The starting design is an antibody Fv, modelled against the ligand-binding domain-containing protein of the AsnC/Lrp family of transcription regulators that serves here as the target.

Starting design: VH: EVQLVQSGAEVKKPGSSVKVSCKASGYTITNDIIHWVRQAPGQGLEWIGEINANTDLIKYNQKFKDRATLTVDKSTSTAYMELSSLRSEDTAVYYCAREDFRTDLGAFDVWGQGTLVTVSS VL: DIQMTQSPSSVSASVGDRVTITCKASQSIEDFLAWYQQKPGKSPKLLIYKANNLQSGVPSRFSDSGSGTDFTLTISSLQPEDFATYFCQQNYESPATFGGGTKVEIK

Target: MATRAFILIETQVGRVRDVITELRTYDDVKTADAITGPYDVIALIESEDMGAVADLVTGKVQGIRGVMRTITCVTAG

A model of the two together, with the target as the first chain:
């Protein structure tokens, strides 16, 4: 495991389950769960490096129907 | 102005394939989910599938999943729908339509002009 | 799959009439409903999205009410250009599905 990140995802109302289902189709997405609070979904991403995490977030996660905003939280140690 | 321009009418024999093109102009197609919908003469609208040009995710109506192929050429901003093993029941006007995935309004705000595919022996 | 049941299948009406078209989903689609107008030989045109939002350039005589499973399109005062076929559509879950259509004809 090279790089771990948690992605906080704000979704359109009514799209939470669809976003989770699509997230779970990506190999580097290890978990995707509905959460309470200001964000609707949290995903755990494990990738080769930070470049791969960034590519997955900007190239895939942010393009999912219903995803409004994302925050990438890299593990600090 | 956002437009979707489709390829021209086709006449096909049963058992053959057709590939319909849908060219987007006035913007970058990578912001779109491109839907394909058909309408048989005098009938309603039937969804075939969609391709998210950003994520490359494809979803098919199960009725068509073994015969339909959706693709996008991002360099030409052109989406394609190929339907194989054609039957007379596939005679219809085939539409492409845009959904802007960023707004997620669930609606198709731009439609191509339609492509008539006639399947006859 | 979510079935969309649209009624009536046709309406004969005069200019100035109020026309009401209903659309019923087999399960809740929240507000992920759209209405389209289609004239003969033309592609569908979006009228209303997300249940009660009017598309830019569409006259205010078109309106929608409802949520969940039961939706109604209303044309408050029918105009000559409104004679067409109308379809409802859900895109809450795949496959996207359409109502059977309602043809609005001159009486």

Every structure and binding effect here comes from computation, not measurement. Binder residues carry H: (heavy chain) or L: (light chain), target residues have no prefix, and numbering is sequential along each chain.

H:Ile33, H:Glu50 and H:Glu99 gather around the target's Arg65, while CDR-H2 lies along Lys60, Gly63 and Ile64. The light chain and H:Asp104 meet Arg15. Each step makes one or more swaps in the template, the best design so far.

## Step 1: L:Phe32

L:Phe32 in CDR-L1 rests against Arg15. Does tyrosine in its place loosen the hold on the target?

Result: Yes, the predicted hold is greatly reduced. The variant cannot be placed reliably, but the added hydroxyl may lack room or a partner.

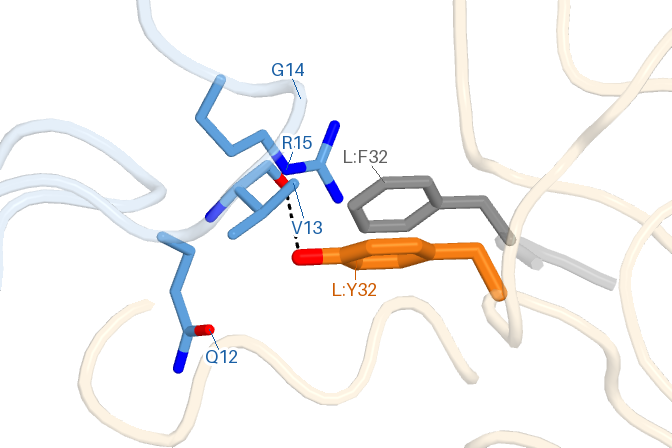
Tyrosine (orange) in place of L:Phe32 (gray), with target residues Gln12 to Arg15 in blue. Here and below, any dashes link polar atoms that lie close in one sampled model; the text counts only contacts that most of the models share.

## Step 2: H:Glu50

H:Glu50 in CDR-H2 forms a salt bridge with Arg65. Is aspartate in its place a gain-of-affinity swap?

Result: No, predicted affinity falls sharply, and no dependable binding position emerges. Aspartate keeps the charge but is a carbon shorter, so reach probably matters.

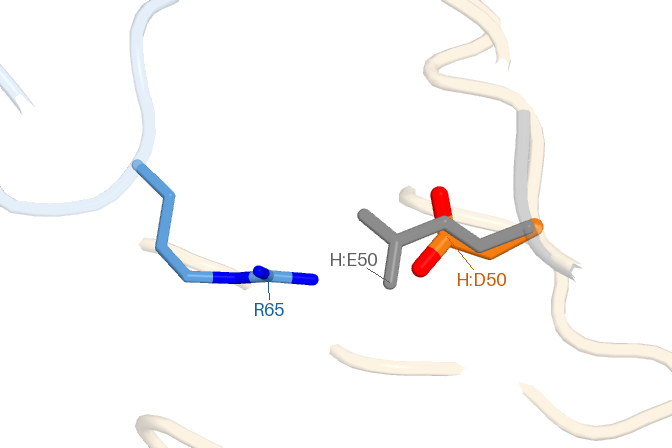
Aspartate in place of H:Glu50, laid onto the template's pose, with Arg65.

## Step 3: H:Asn54 and H:Thr103

H:Asn54 in CDR-H2 lies against Gly63, and H:Thr103 in CDR-H3 grazes Gln12. Might isoleucine and serine in their respective places bind more poorly?

Result: No; predicted binding is similar, and the template stays. Isoleucine still meets Gly63, while serine makes no lasting contact. The asparagine's amide appears dispensable.

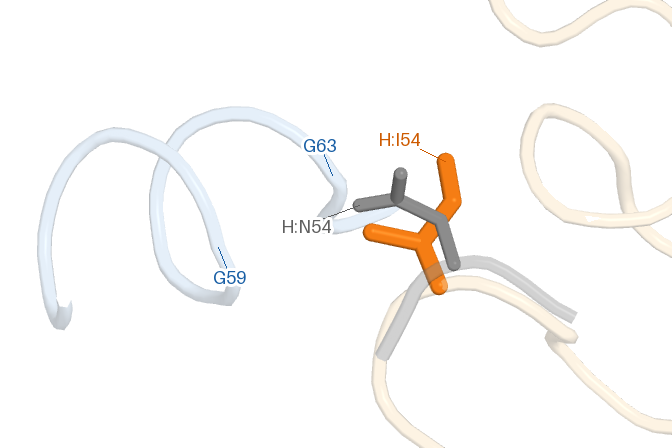
Isoleucine in place of H:Asn54, with Gly59 and Gly63.

## Step 4: H:Glu99

H:Glu99 in CDR-H3 forms a salt bridge with Arg65. Is methionine in its place a downgrade?

Result: Yes, a predicted downgrade, with the new contacts uncertain. Methionine is similar in size but neutral, so the lost charge pairing is the likely cost.

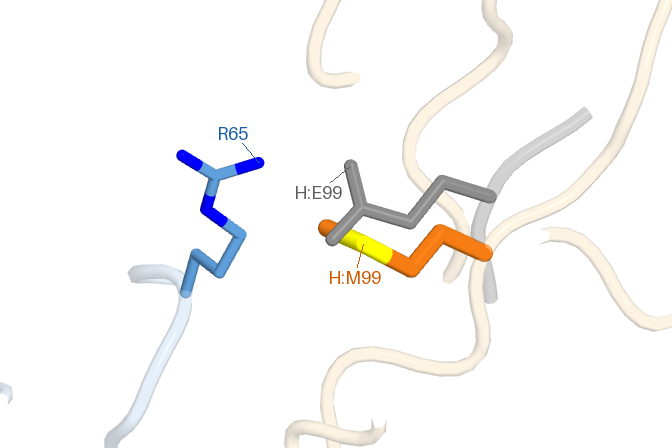
Methionine in place of H:Glu99, with Arg65.

## Step 5: H:Glu50 and H:Glu99

Both glutamates pair with Arg65. True or false: aspartate in place of H:Glu50, with methionine in place of H:Glu99, binds less tightly than the template.

Result: True, far less tightly in the prediction, with no settled placement. Each swap hurts alone, and together they probably leave Arg65 without a well-placed acid.

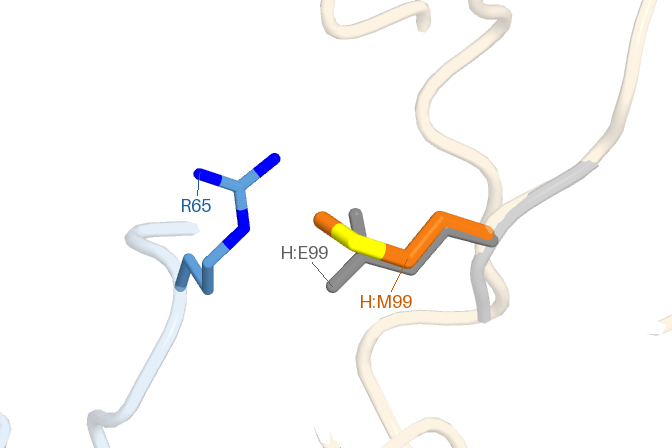
Methionine in place of H:Glu99, laid onto the template's pose, with Arg65.

## Step 6: H:Ile33

H:Ile33 in CDR-H1 presses against Arg65. Does valine in its place weaken the hold?

Result: Yes, the computed hold is weaker, and the pose is uncertain. Valine is a carbon smaller and may leave a gap beside the arginine.

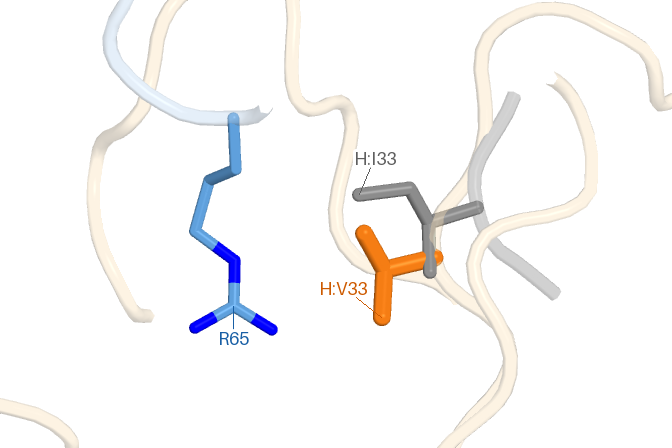
Valine in place of H:Ile33, with Arg65.

## Step 7: H:Lys59

H:Lys59 in CDR-H2 sits near Arg65, and both are positive. Does glutamine in its place gain affinity?

Result: No, predicted affinity drops. Removing a like charge might seem helpful, and without a trustworthy pose the contacts do not explain the loss.

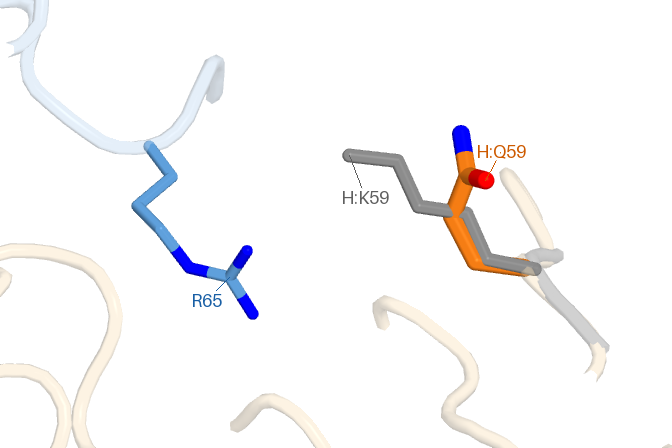
Glutamine in place of H:Lys59, laid onto the template's pose, with Arg65.

## Step 8: H:Asp104

H:Asp104 in CDR-H3 touches Arg15, Arg65 and Gly66, forming a salt bridge with Arg15. Might glutamate in its place bind more poorly?

Result: No; similar binding is expected, and the swap is not kept. This position trades its old contacts for a backbone hydrogen bond to Gln12. Elsewhere, H:Glu99 gains a salt bridge with Arg15, H:Phe101 meets Arg65 and L:Phe32 meets Gly14, while H:Asp56 loses its bridge to Lys60. Gains and losses seem to cancel.

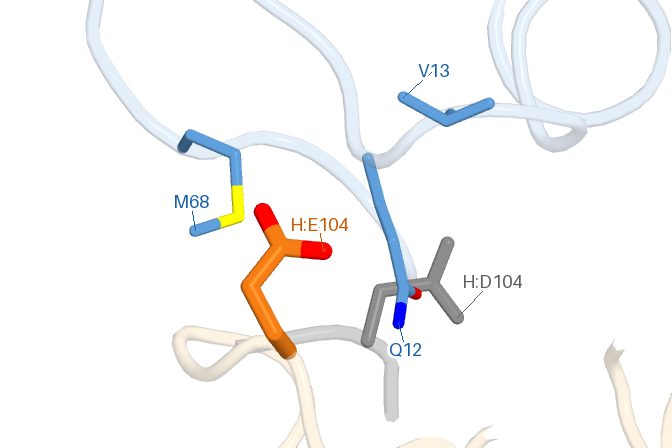
Glutamate in place of H:Asp104, with Gln12, Val13 and Met68, the old binder laid onto the new pose.

## Step 9: H:Phe101

H:Phe101 in CDR-H3 leans on Gly63. Should arginine in its place count as a downgrade?

Result: No, it is predicted to be a lateral move, so the template stands. Arginine keeps the Gly63 contact and hydrogen-bonds to the Gln62 backbone, perhaps just repaying the cost of shielding its charge from water.

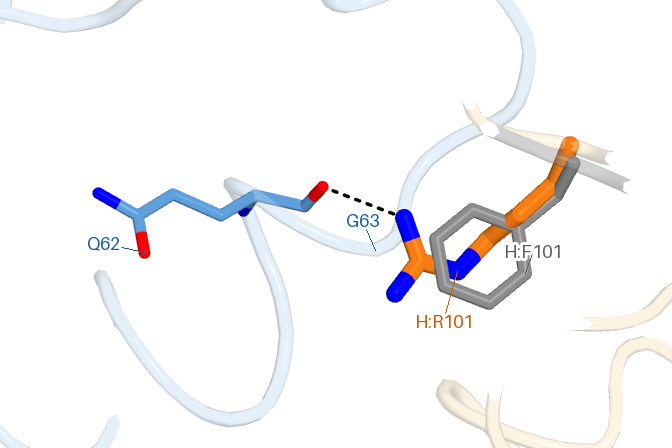
Arginine in place of H:Phe101, with Gln62 and Gly63.

## Step 10: H:Leu57 and L:Glu30

H:Leu57 in CDR-H2 contacts Glu22, and L:Glu30 in CDR-L1 brushes Val13 and Gly14. True or false: phenylalanine and aspartate in their respective places weaken binding.

Result: True, modelled binding is much weaker, with no clear pose. The ring may crowd Glu22, but neither swap is tested alone, so the blame cannot be assigned.

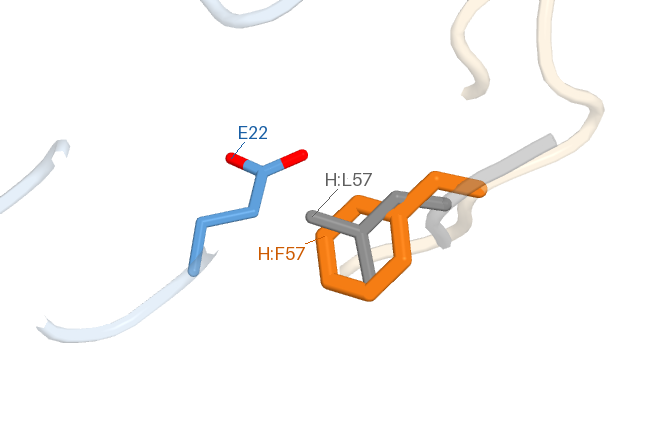
Phenylalanine in place of H:Leu57, laid onto the template's pose, with Glu22.

## Step 11: H:Thr103 and L:Phe32

H:Thr103 skims Gln12, and L:Phe32 rests against Arg15. Do serine and tryptophan in their respective places reduce the hold?

Result: Yes, the predicted hold is reduced, and the contacts are unresolved. Suspicion falls on the bulky tryptophan, since the serine seems tolerated in step 3, though neither swap is isolated.

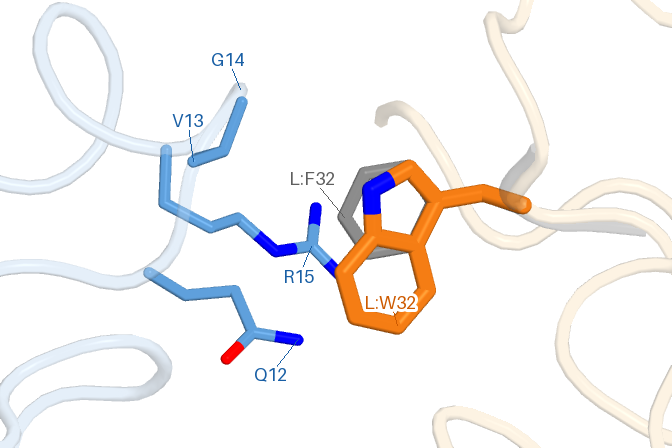
Tryptophan in place of L:Phe32, laid onto the template's pose, with Gln12 to Arg15.

## Step 12: H:Ile33

H:Ile33 flanks Arg65. Is leucine in its place a gain-of-affinity swap?

Result: No, it lowers computed affinity and leaves the placement in doubt. Leucine matches isoleucine in size but branches differently. Taken with valine, this suggests that both size and shape matter.

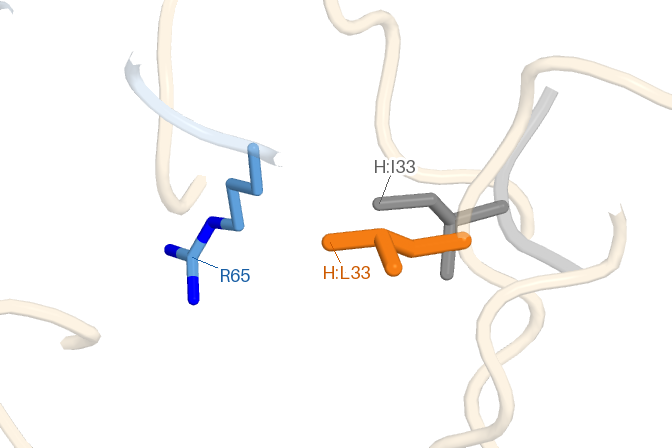
Leucine in place of H:Ile33, with Arg65.

## Step 13: H:Asn52

H:Asn52 in CDR-H2 hydrogen-bonds to the Gly63 backbone. Might threonine in its place bind more poorly?

Result: Yes, much poorer binding is expected. No convincing pose is found, but threonine's hydroxyl probably cannot reach where the amide does.

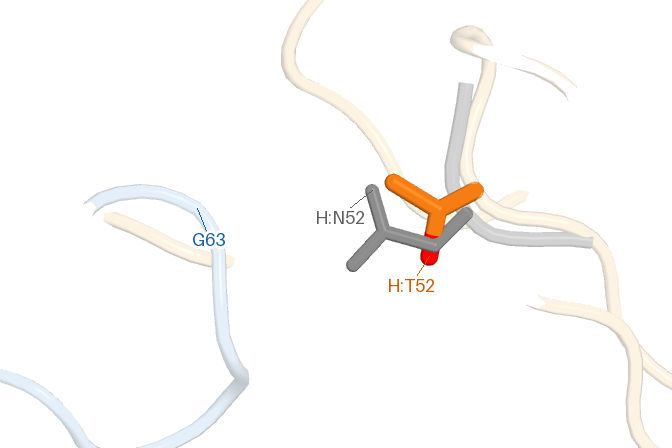
Threonine in place of H:Asn52, laid onto the template's pose, with Gly63.

## Step 14: H:Asn54

H:Asn54 lies against Gly63. Is phenylalanine in its place a downgrade?

Result: No, a predicted upgrade, and it becomes the template. The ring covers Thr58, Gly59, Lys60 and Gly63. Glycines have no side chain and leave this helix surface open, which plausibly suits a broad, flat ring better than asparagine or the branched isoleucine of step 3.

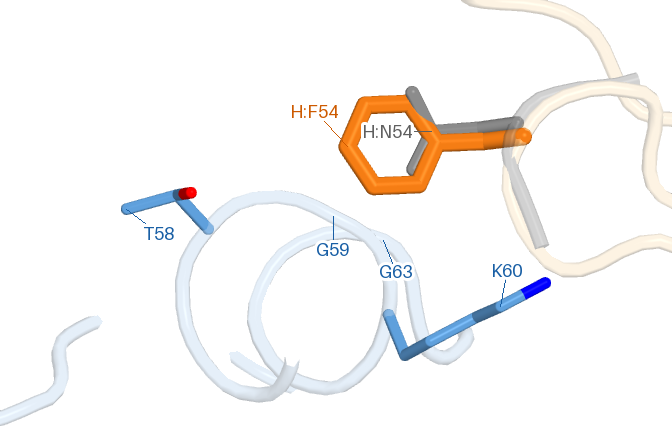
Phenylalanine in place of H:Asn54, with Thr58, Gly59, Lys60 and Gly63.

## Step 15: H:Thr55

H:Thr55 in CDR-H2 nestles against Lys60, Gly63 and Ile64, with a backbone hydrogen bond to Lys60. True or false: valine in its place binds less tightly.

Result: True, predicted binding is far weaker, and the pose is unreliable. Valine has nearly the same shape, with a methyl for the hydroxyl, so that hydroxyl may matter, perhaps by steadying the loop.

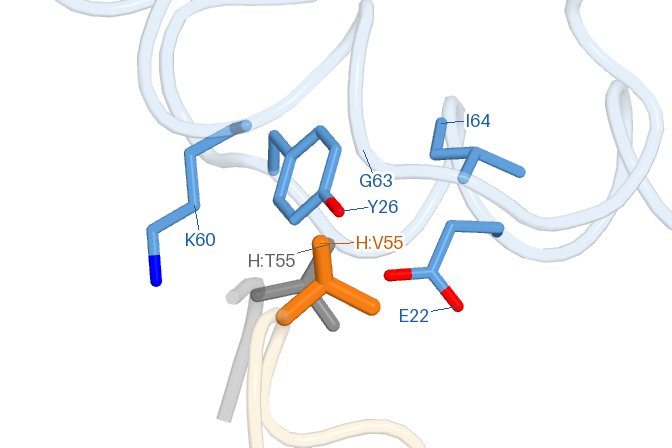
Valine in place of H:Thr55, with Glu22, Tyr26, Lys60, Gly63 and Ile64.

## Step 16: H:Gly106 and L:Glu93

H:Gly106 in CDR-H3 only just reaches Arg15, and L:Glu93 in CDR-L3 has no consistent target contact. Do asparagine and aspartate in their respective places loosen the hold?

Result: No, the modelled hold becomes firmer, and both swaps enter the template. H:Asn106 hydrogen-bonds to Gln12 and Arg15, while H:Asp104 gives up Gly66 and Arg15, salt bridge included. L:Asp93 finds no regular partner. The new hydrogen bonds are a plausible cause, but the swaps are only tested together.

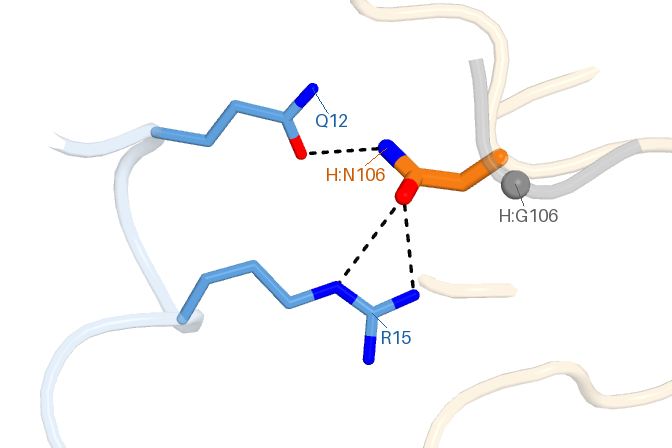
Asparagine in place of H:Gly106, with Gln12 and Arg15.

## Step 17: H:Phe108

H:Phe108 in CDR-H3 makes no sustained contact with the target. Does leucine in its place gain affinity?

Result: Yes, predicted affinity improves, and the swap joins the template. Leucine also stays clear of the target, so contacts do not explain the gain. It may alter how the base of the loop settles.

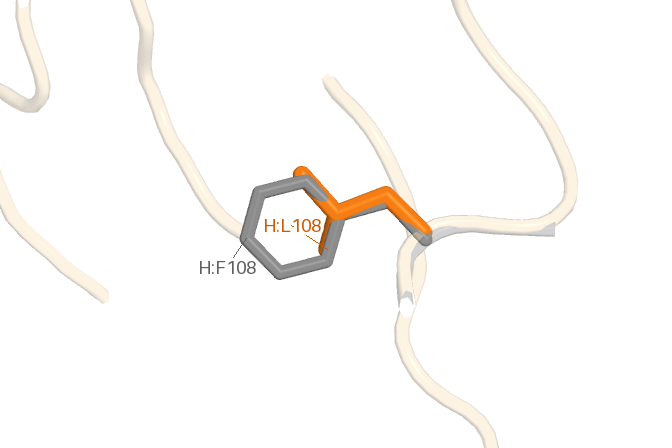
Leucine in place of H:Phe108, with no target residue near enough to draw.

## Step 18: H:Thr103

In the current template, H:Thr103 makes a backbone hydrogen bond to Gln12. Might arginine in its place bind more poorly?

Result: Yes, poorer binding is expected, and threonine stays. Arginine keeps no stable target contact, although H:Asp104 picks up a hydrogen bond to Gln12. Its length and charge may disturb the loop in a way the small serine of step 3 does not.

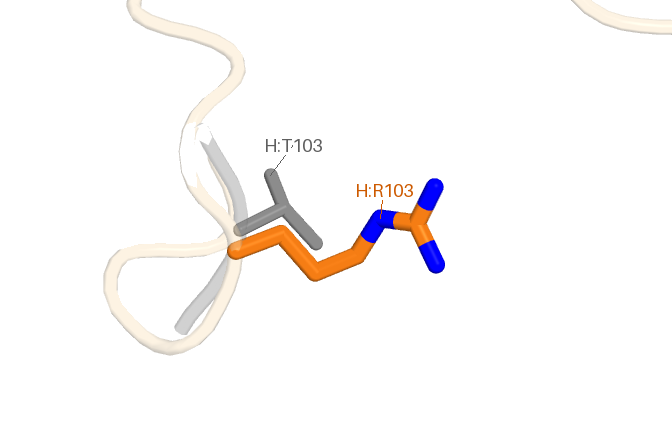
Arginine in place of H:Thr103, with no target residue near enough to draw.

## The final design

The best design is the template from step 17, predicted to bind far better than the start. It carries H:Phe54, H:Asn106, H:Leu108 and L:Asp93. Its interface is modelled with moderate confidence and puts L:Asp93 near the like-charged Asp18.

Final design: VH: EVQLVQSGAEVKKPGSSVKVSCKASGYTITNDIIHWVRQAPGQGLEWIGEINAFTDLIKYNQKFKDRATLTVDKSTSTAYMELSSLRSEDTAVYYCAREDFRTDLNALDVWGQGTLVTVSS VL: DIQMTQSPSSVSASVGDRVTITCKASQSIEDFLAWYQQKPGKSPKLLIYKANNLQSGVPSRFSDSGSGTDFTLTISSLQPEDFATYFCQQNYDSPATFGGGTKVEIK

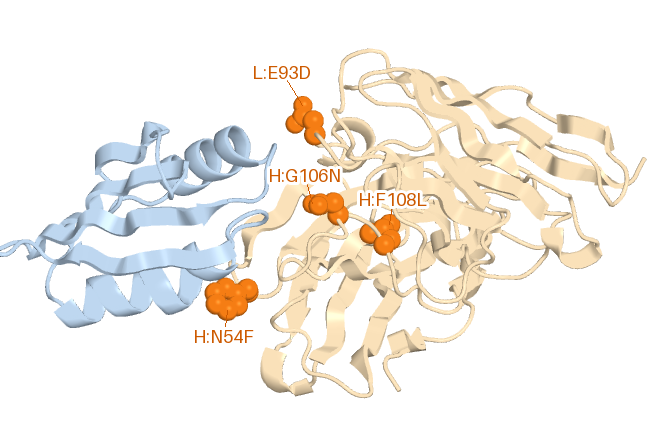
The whole final complex, with the target pale blue, the binder pale orange and the side chains that differ from the start as orange spheres.

## What this target wants

Around Arg65, the predictions favor glutamates at H:50 and H:99, with isoleucine at H:33. They also prefer H:Lys59 to glutamine, despite its charge. Along the helix from Thr58 to Gly63, they favor an amide at H:52, a flat aromatic ring at H:54 and threonine at H:55. Near Gln12 and Arg15, they favor a plain phenyl ring at L:32 and a hydrogen-bonding asparagine at H:106, the latter tested only alongside L:Asp93. Away from the contact surface, leucine is preferred to phenylalanine at H:108.

H:101 and H:104 look more forgiving, accepting arginine and glutamate respectively. The predictions argue against shortening or neutralizing the acids at Arg65, enlarging L:Phe32, putting arginine at H:103, or combining H:Phe57 with L:Asp30. They also disfavor look-alike swaps at H:Ile33, H:Asn52 and H:Thr55, where the exact shape and polarity of the side chain appear to count.